Q: The target is the pyocin activator protein PrtN: MQPVLMEKIMNTLFLLMAEFNTPNIELSAVSQKYFGMSPATAEAKANACKLPVPTYRIGTSQKAKRCINIQDLAEYIDKRREEGRAEWEQVRTVKQKDKEHH

The starting design is a 79-residue minibinder: SLEELEAKLEKLAEKQFKIFQKYMPKLQKIIDKDNDAIANGADDDEMEKAVKKIDKEFKKVMKKFKKELLQAEEEILSQ

Modelled complex:
Amino acid sequence: MQPVLMEKIMNTLFLLMAEFNTPNIELSAVSQKYFGMSPATAEAKANACKLPVPTYRIGTSQKAKRCINIQDLAEYIDKRREEGRAEWEQVRTVKQKDKEHH
Amino acid sequence: SLEELEAKLEKLAEKQFKIFQKYMPKLQKIIDKDNDAIANGADDDEMEKAVKKIDKEFKKVMKKFKKELLQAEEEILSQ
């Protein structure tokens, strides 16, 4: 039970650490997988402050990539998972209710 | 046997948890330093240097962490 609670909170962050190996994740590396949009679309939305997580650039280079914080991404993923679980549970309740009326 | 596999997996889970407890505080401290460098960087050049050093430190600790996890798996599952 202890490991399950620890894994619930740290598991997403740990998996992101294993996948990206950096606290500063390039937006282009996650735009399709976690935000469902092309890197170009994600960049445009970041410029308009319309992404669901904060972004930033590191340094002043013309080639400086836009990044997101690994903890912010982990929190976003966990929030989306919880929203999906709640919706899935609600649909199951409606289906069970309909079955009982027959 | 299934009983032997279940015992090995339980032993592996216990060892992985101990390795996790060893490394996660270290990784969290590095993440906290990164957050501070990003939030408090008044000079972009200084922030970039700090973040590069922090990133190198993070990668080094992750390498040790992954290595210990792999060694635990090999040691227990090869018995």

Where do they meet?

A: Two binder helices cover the target's hydrophobic M10, L13, F14 and M17, its N21–N24 and N69–Q71 stretches, and Y56–T60. All structures and outcomes here are computed, with no experiment behind them.

Q: Is the D34→E, E48→S mutant an improvement on the start?

A: No, it's predicted to be a large step backward. The longer E34 still meets target P23 and N24, while S48 trades packing against target I58 and G59 for a backbone hydrogen bond to G59. That lost packing may matter. The start remains the current lead.

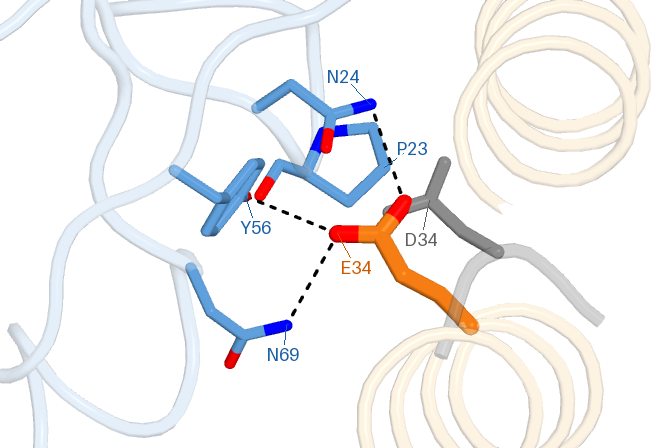
D34→E beside target P23 and N24, with the old side chain gray, the new one orange and target residues blue. In every panel, a dashed line is a polar contact in that particular model; the text goes by what most predictions agree on, which may be fewer bonds.

Q: Is I31→V, N35→R, F65→A a stronger binder or a weaker one?

A: Stronger in the predictions, and it becomes the current lead. R35 keeps a hydrogen bond to target N69 and exchanges the one to Q71 for a salt bridge with D72. V31 retains target I70 but leaves L13, and A65 loses target F14. The charge pairing plausibly helps, though no swap is isolated.

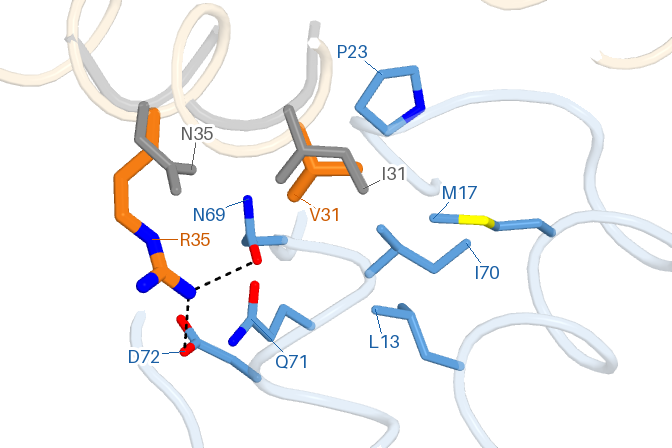
I31→V and N35→R near target L13, N69, I70 and D72.

Q: True or false: M24→L, V31→F, L69→I strengthens binding.

A: False; predicted binding weakens. The bulky F31 reaches more of the target, including L13 and M17, and I69 keeps target F14. But L24 loses methionine's hold on target L13, F14 and M17, which may outweigh the gain.

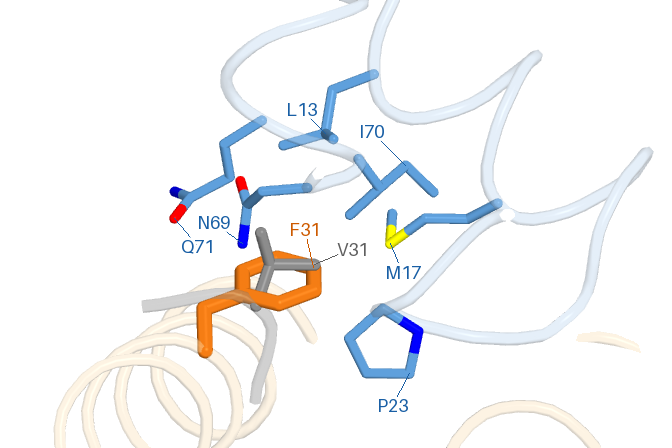
V31→F among target L13, M17, P23 and I70.

Q: How does Q28→N, D45→K fare against the current lead?

A: About equally, as modelled, so neither is kept. The shorter N28 loses its hydrogen bond to target Q71, but binder R35 picks one up, perhaps compensating. Position 45 only grazes target T60 with either charge.

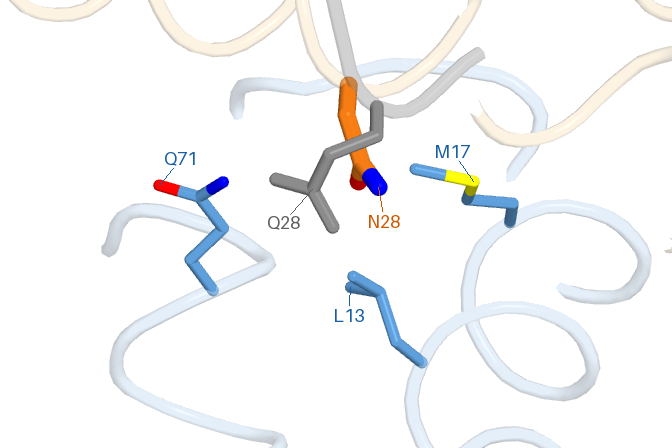
Q28→N near target L13, M17 and Q71.

Q: Does M24→Q, D34→L, R35→D improve on the current lead?

A: No, the computed setback is large. Polar Q24 leaves the target's hydrophobic patch, and L34 cannot hydrogen-bond to target N24. D35 still bonds to target N69, but loses the salt bridge and brings a like charge near D72. Each could contribute.

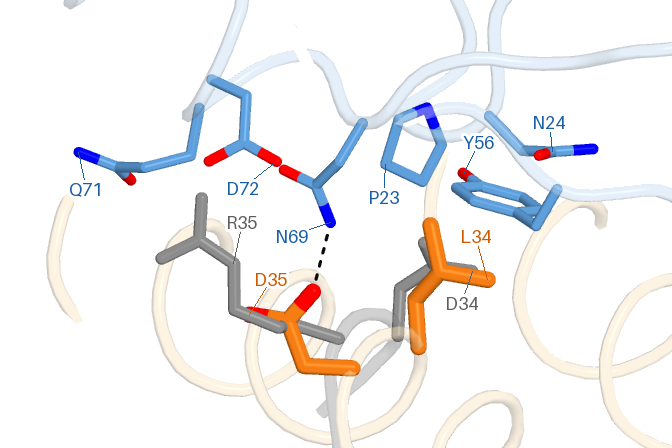
D34→L and R35→D beside target N24, N69 and D72.

Q: Stronger or weaker with F20→W, D55→K, M62→I?

A: Weaker, by prediction. W20 keeps target F14 but loses M10 and N11, K55 touches target T22 without the former hydrogen bond, and I62 keeps target M17 but loses A18. The cost may be shared.

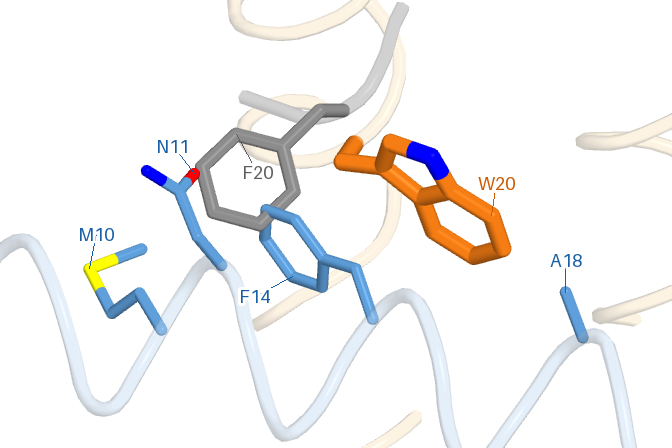
F20→W near target M10, N11 and F14.

Q: True or false: F20→S with D44→S tightens binding.

A: True, modelled binding improves, making this the current lead. S20 still touches target M10 and F14, and S44 keeps target T60 while releasing G59. Binder Q16, F17 and A65 gain contact with target M10, K8 and F14 respectively, so removing the ring may let the helices settle closer.

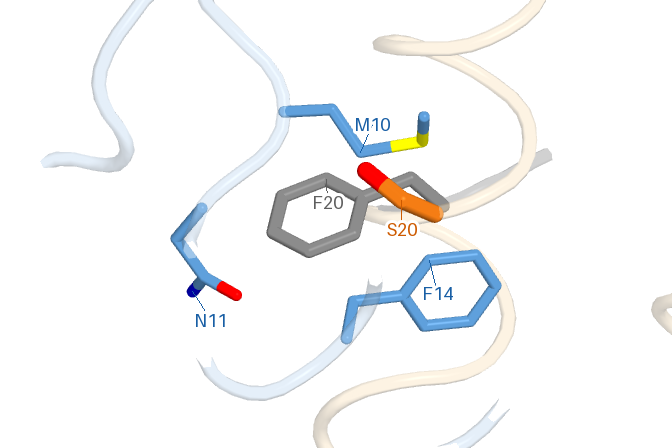
F20→S beside target M10, N11 and F14.

Q: How does the S20→A, Q21→M mutant compare?

A: It's predicted to fare about equally, and the current lead stands. A20 meets target M10 and F14 as serine does, suggesting the hydroxyl is dispensable. Neither residue at 21 engages the target steadily.

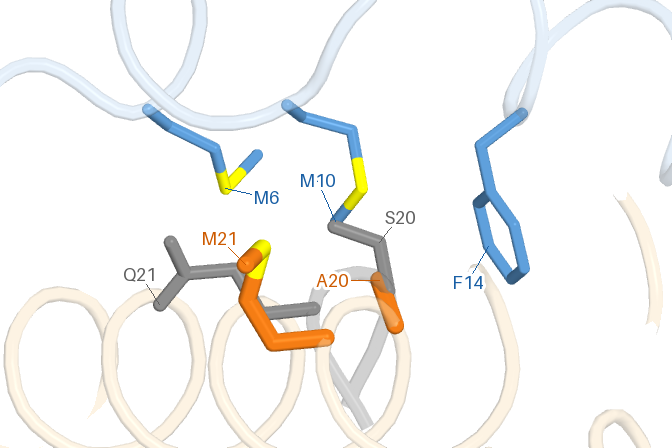
S20→A and Q21→M with target M6, M10 and F14.

Q: Is M62→H, L69→F an improvement?

A: No, expected binding falls sharply. H62 hydrogen-bonds to target N21 and the M17 backbone but gives up F14 and A18, while F69 stays against target F14. Polar bonds may be a poor substitute for methionine's packing, though the larger ring at 69 could also hurt.

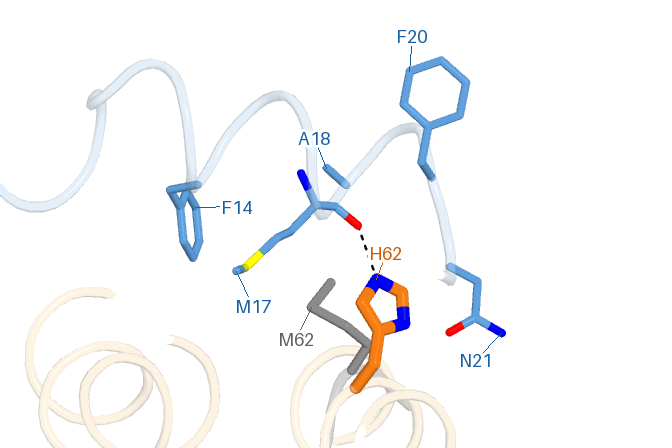
M62→H among target F14, M17, A18 and N21.

Q: Which describes L27→R, F58→P, stronger or weaker?

A: Far weaker in the predictions, with no reliable placement on the target. In the current lead, L27 covers target F14 and M17, and F58 lies against target M17 and N21–P23. Burying a charge and putting proline in a helix are both likely liabilities.

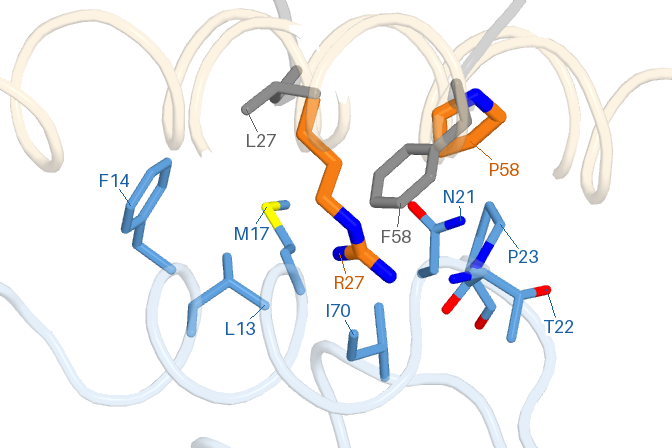
F58→P and L27→R laid onto the earlier design's pose, near target F14, M17 and P23.

Q: True or false: S20→G, V51→L, L69→G strengthens binding.

A: False; computed binding gets weaker. L51 keeps target I58, but G20 only brushes target F14 and G69 loses it. Glycine offers no side chain for packing and may also loosen the helices.

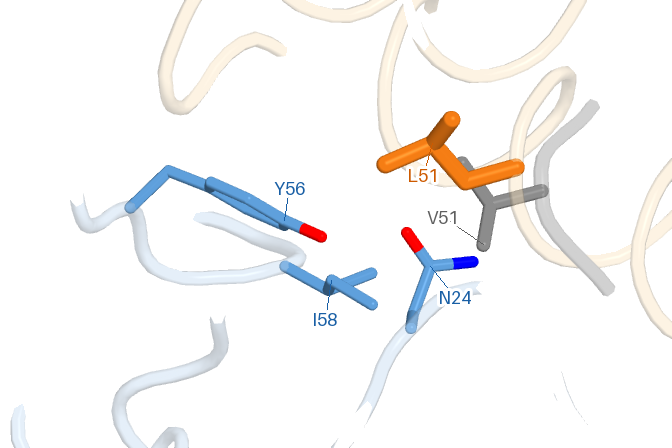
V51→L near target N24, Y56 and I58.

Q: How does D55→Y, L69→I fare?

A: About equally, by prediction, so it isn't carried forward. Y55 rests against target T22 instead of hydrogen-bonding to it, and I69 preserves the hydrophobic contact with target F14.

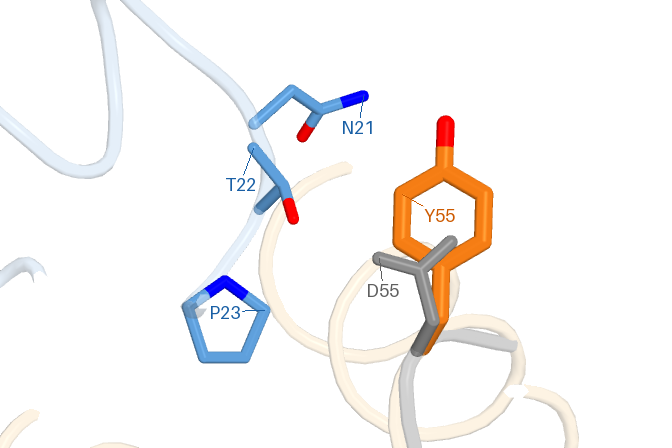
D55→Y beside target N21, T22 and P23.

Q: Does D32→Q, D55→E beat the current lead?

A: No, it's modelled as on par. E55 keeps the hydrogen bond to target T22 and adds one to N24. Q32 gives up only a glancing touch of target Q71, though binder Q28 also loses its bond there.

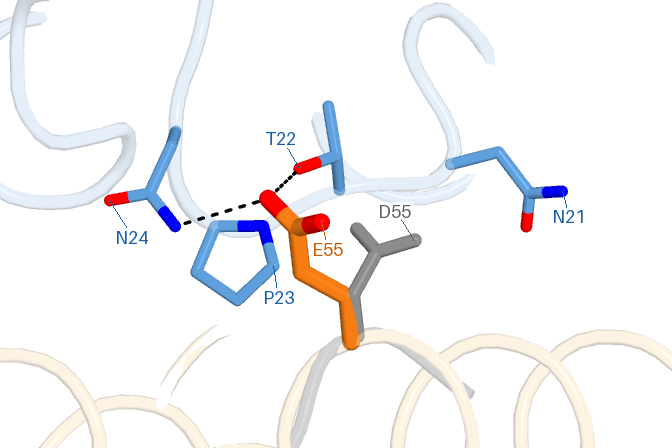
D55→E beside target T22 and N24.

Q: Is R35→Y with D55→E stronger or weaker?

A: Neither; predicted binding is equivalent, leaving the current lead in place. Y35 loses the hydrogen bond to target N69 and the salt bridge with D72, while E55 meets target P23 and bonds to N24. The salt bridge therefore seems not to be essential.

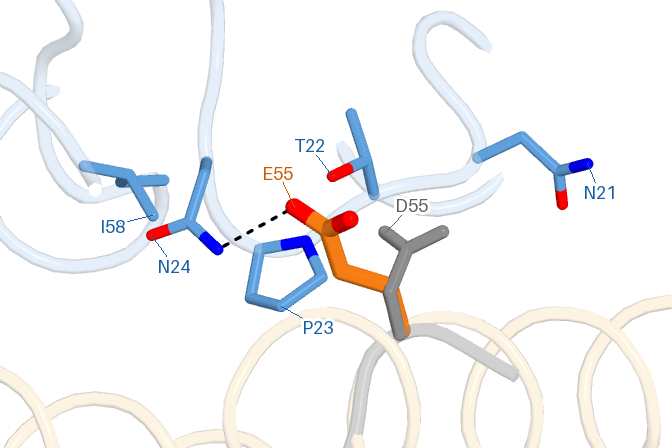
D55→E near target T22, P23 and N24.

Q: True or false: F17→Y, K59→V improves binding.

A: False; expected binding is essentially unchanged, and neither swap stays. Y17 remains along target E7–I9, losing M6 but bonding to the E7 backbone. V59 drops a hydrogen bond to the backbone of target N21, and binder K66 gains one to that residue, possibly offsetting it.

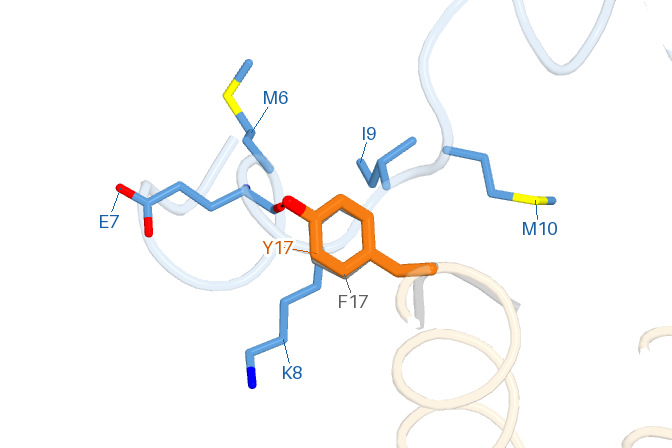
F17→Y along target M6, E7, K8 and I9.

Q: How does I38→Y, D45→L, D55→A fare?

A: Far worse, as computed. Y38 keeps target Y56 and adds N69, L45 loses a faint contact with target T60, and A55 cannot bond to target T22. Since the Y55 mutant loses that bond without penalty, the contacts don't readily explain so large a drop.

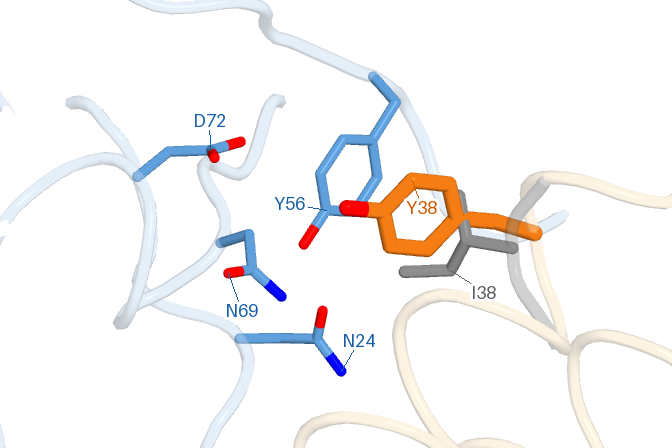
I38→Y near target Y56 and N69.

Q: Is S20→P, I38→R, M62→Q an improvement?

A: No, it's a large predicted step backward, and no bound arrangement can be trusted. Proline may distort the first helix, while R38 and Q62 put polar groups where hydrophobic side chains meet target Y56, F14 and M17 in the current lead.

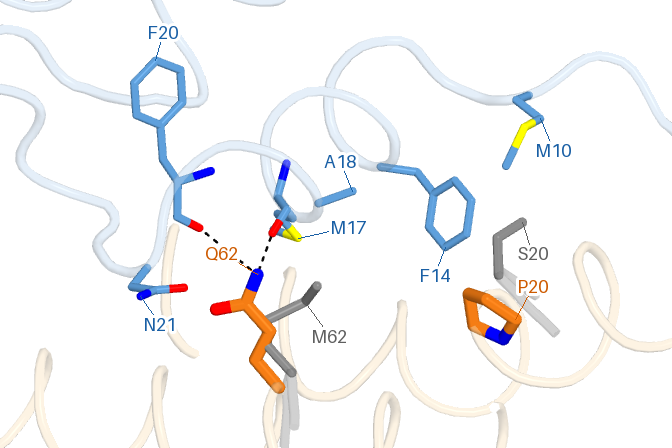
M62→Q and S20→P with target M10, F14, M17 and A18.

Q: Which design comes out best?

A: The one carrying F20→S, I31→V, N35→R, D44→S and F65→A, confidently modelled and predicted to bind far better than the start: SLEELEAKLEKLAEKQFKISQKYMPKLQKIVDKDRDAIANGADSDEMEKAVKKIDKEFKKVMKKAKKELLQAEEEILSQ

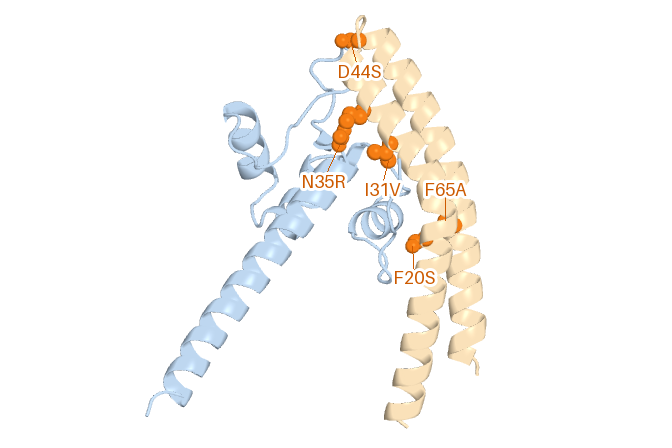
The final complex, target pale blue and binder pale orange, with side chains that differ from the start as orange spheres.

Q: So what does this target want from a binder?

A: The predictions favor hydrophobic binder residues over the target's L13–A18 patch and adjoining loop: M24, L27, F58, M62, and leucine or isoleucine at 69. Beside them, they favor serine or alanine at 20 and a compact valine at 31. Farther along, the best design sets D34 against target N24, I38 against target Y56, E48 against target I58, and R35 against target N69 and D72, although tyrosine at 35 is tolerated alongside E55.

Binder positions 17, 21, 28, 32, 55 and 59 accept some change. The predictions disfavor mutants with proline or glycine in the contacting helices, polar replacements in the hydrophobic core, or an acid facing target D72. Because the swaps come in groups, each single-position preference remains an inference.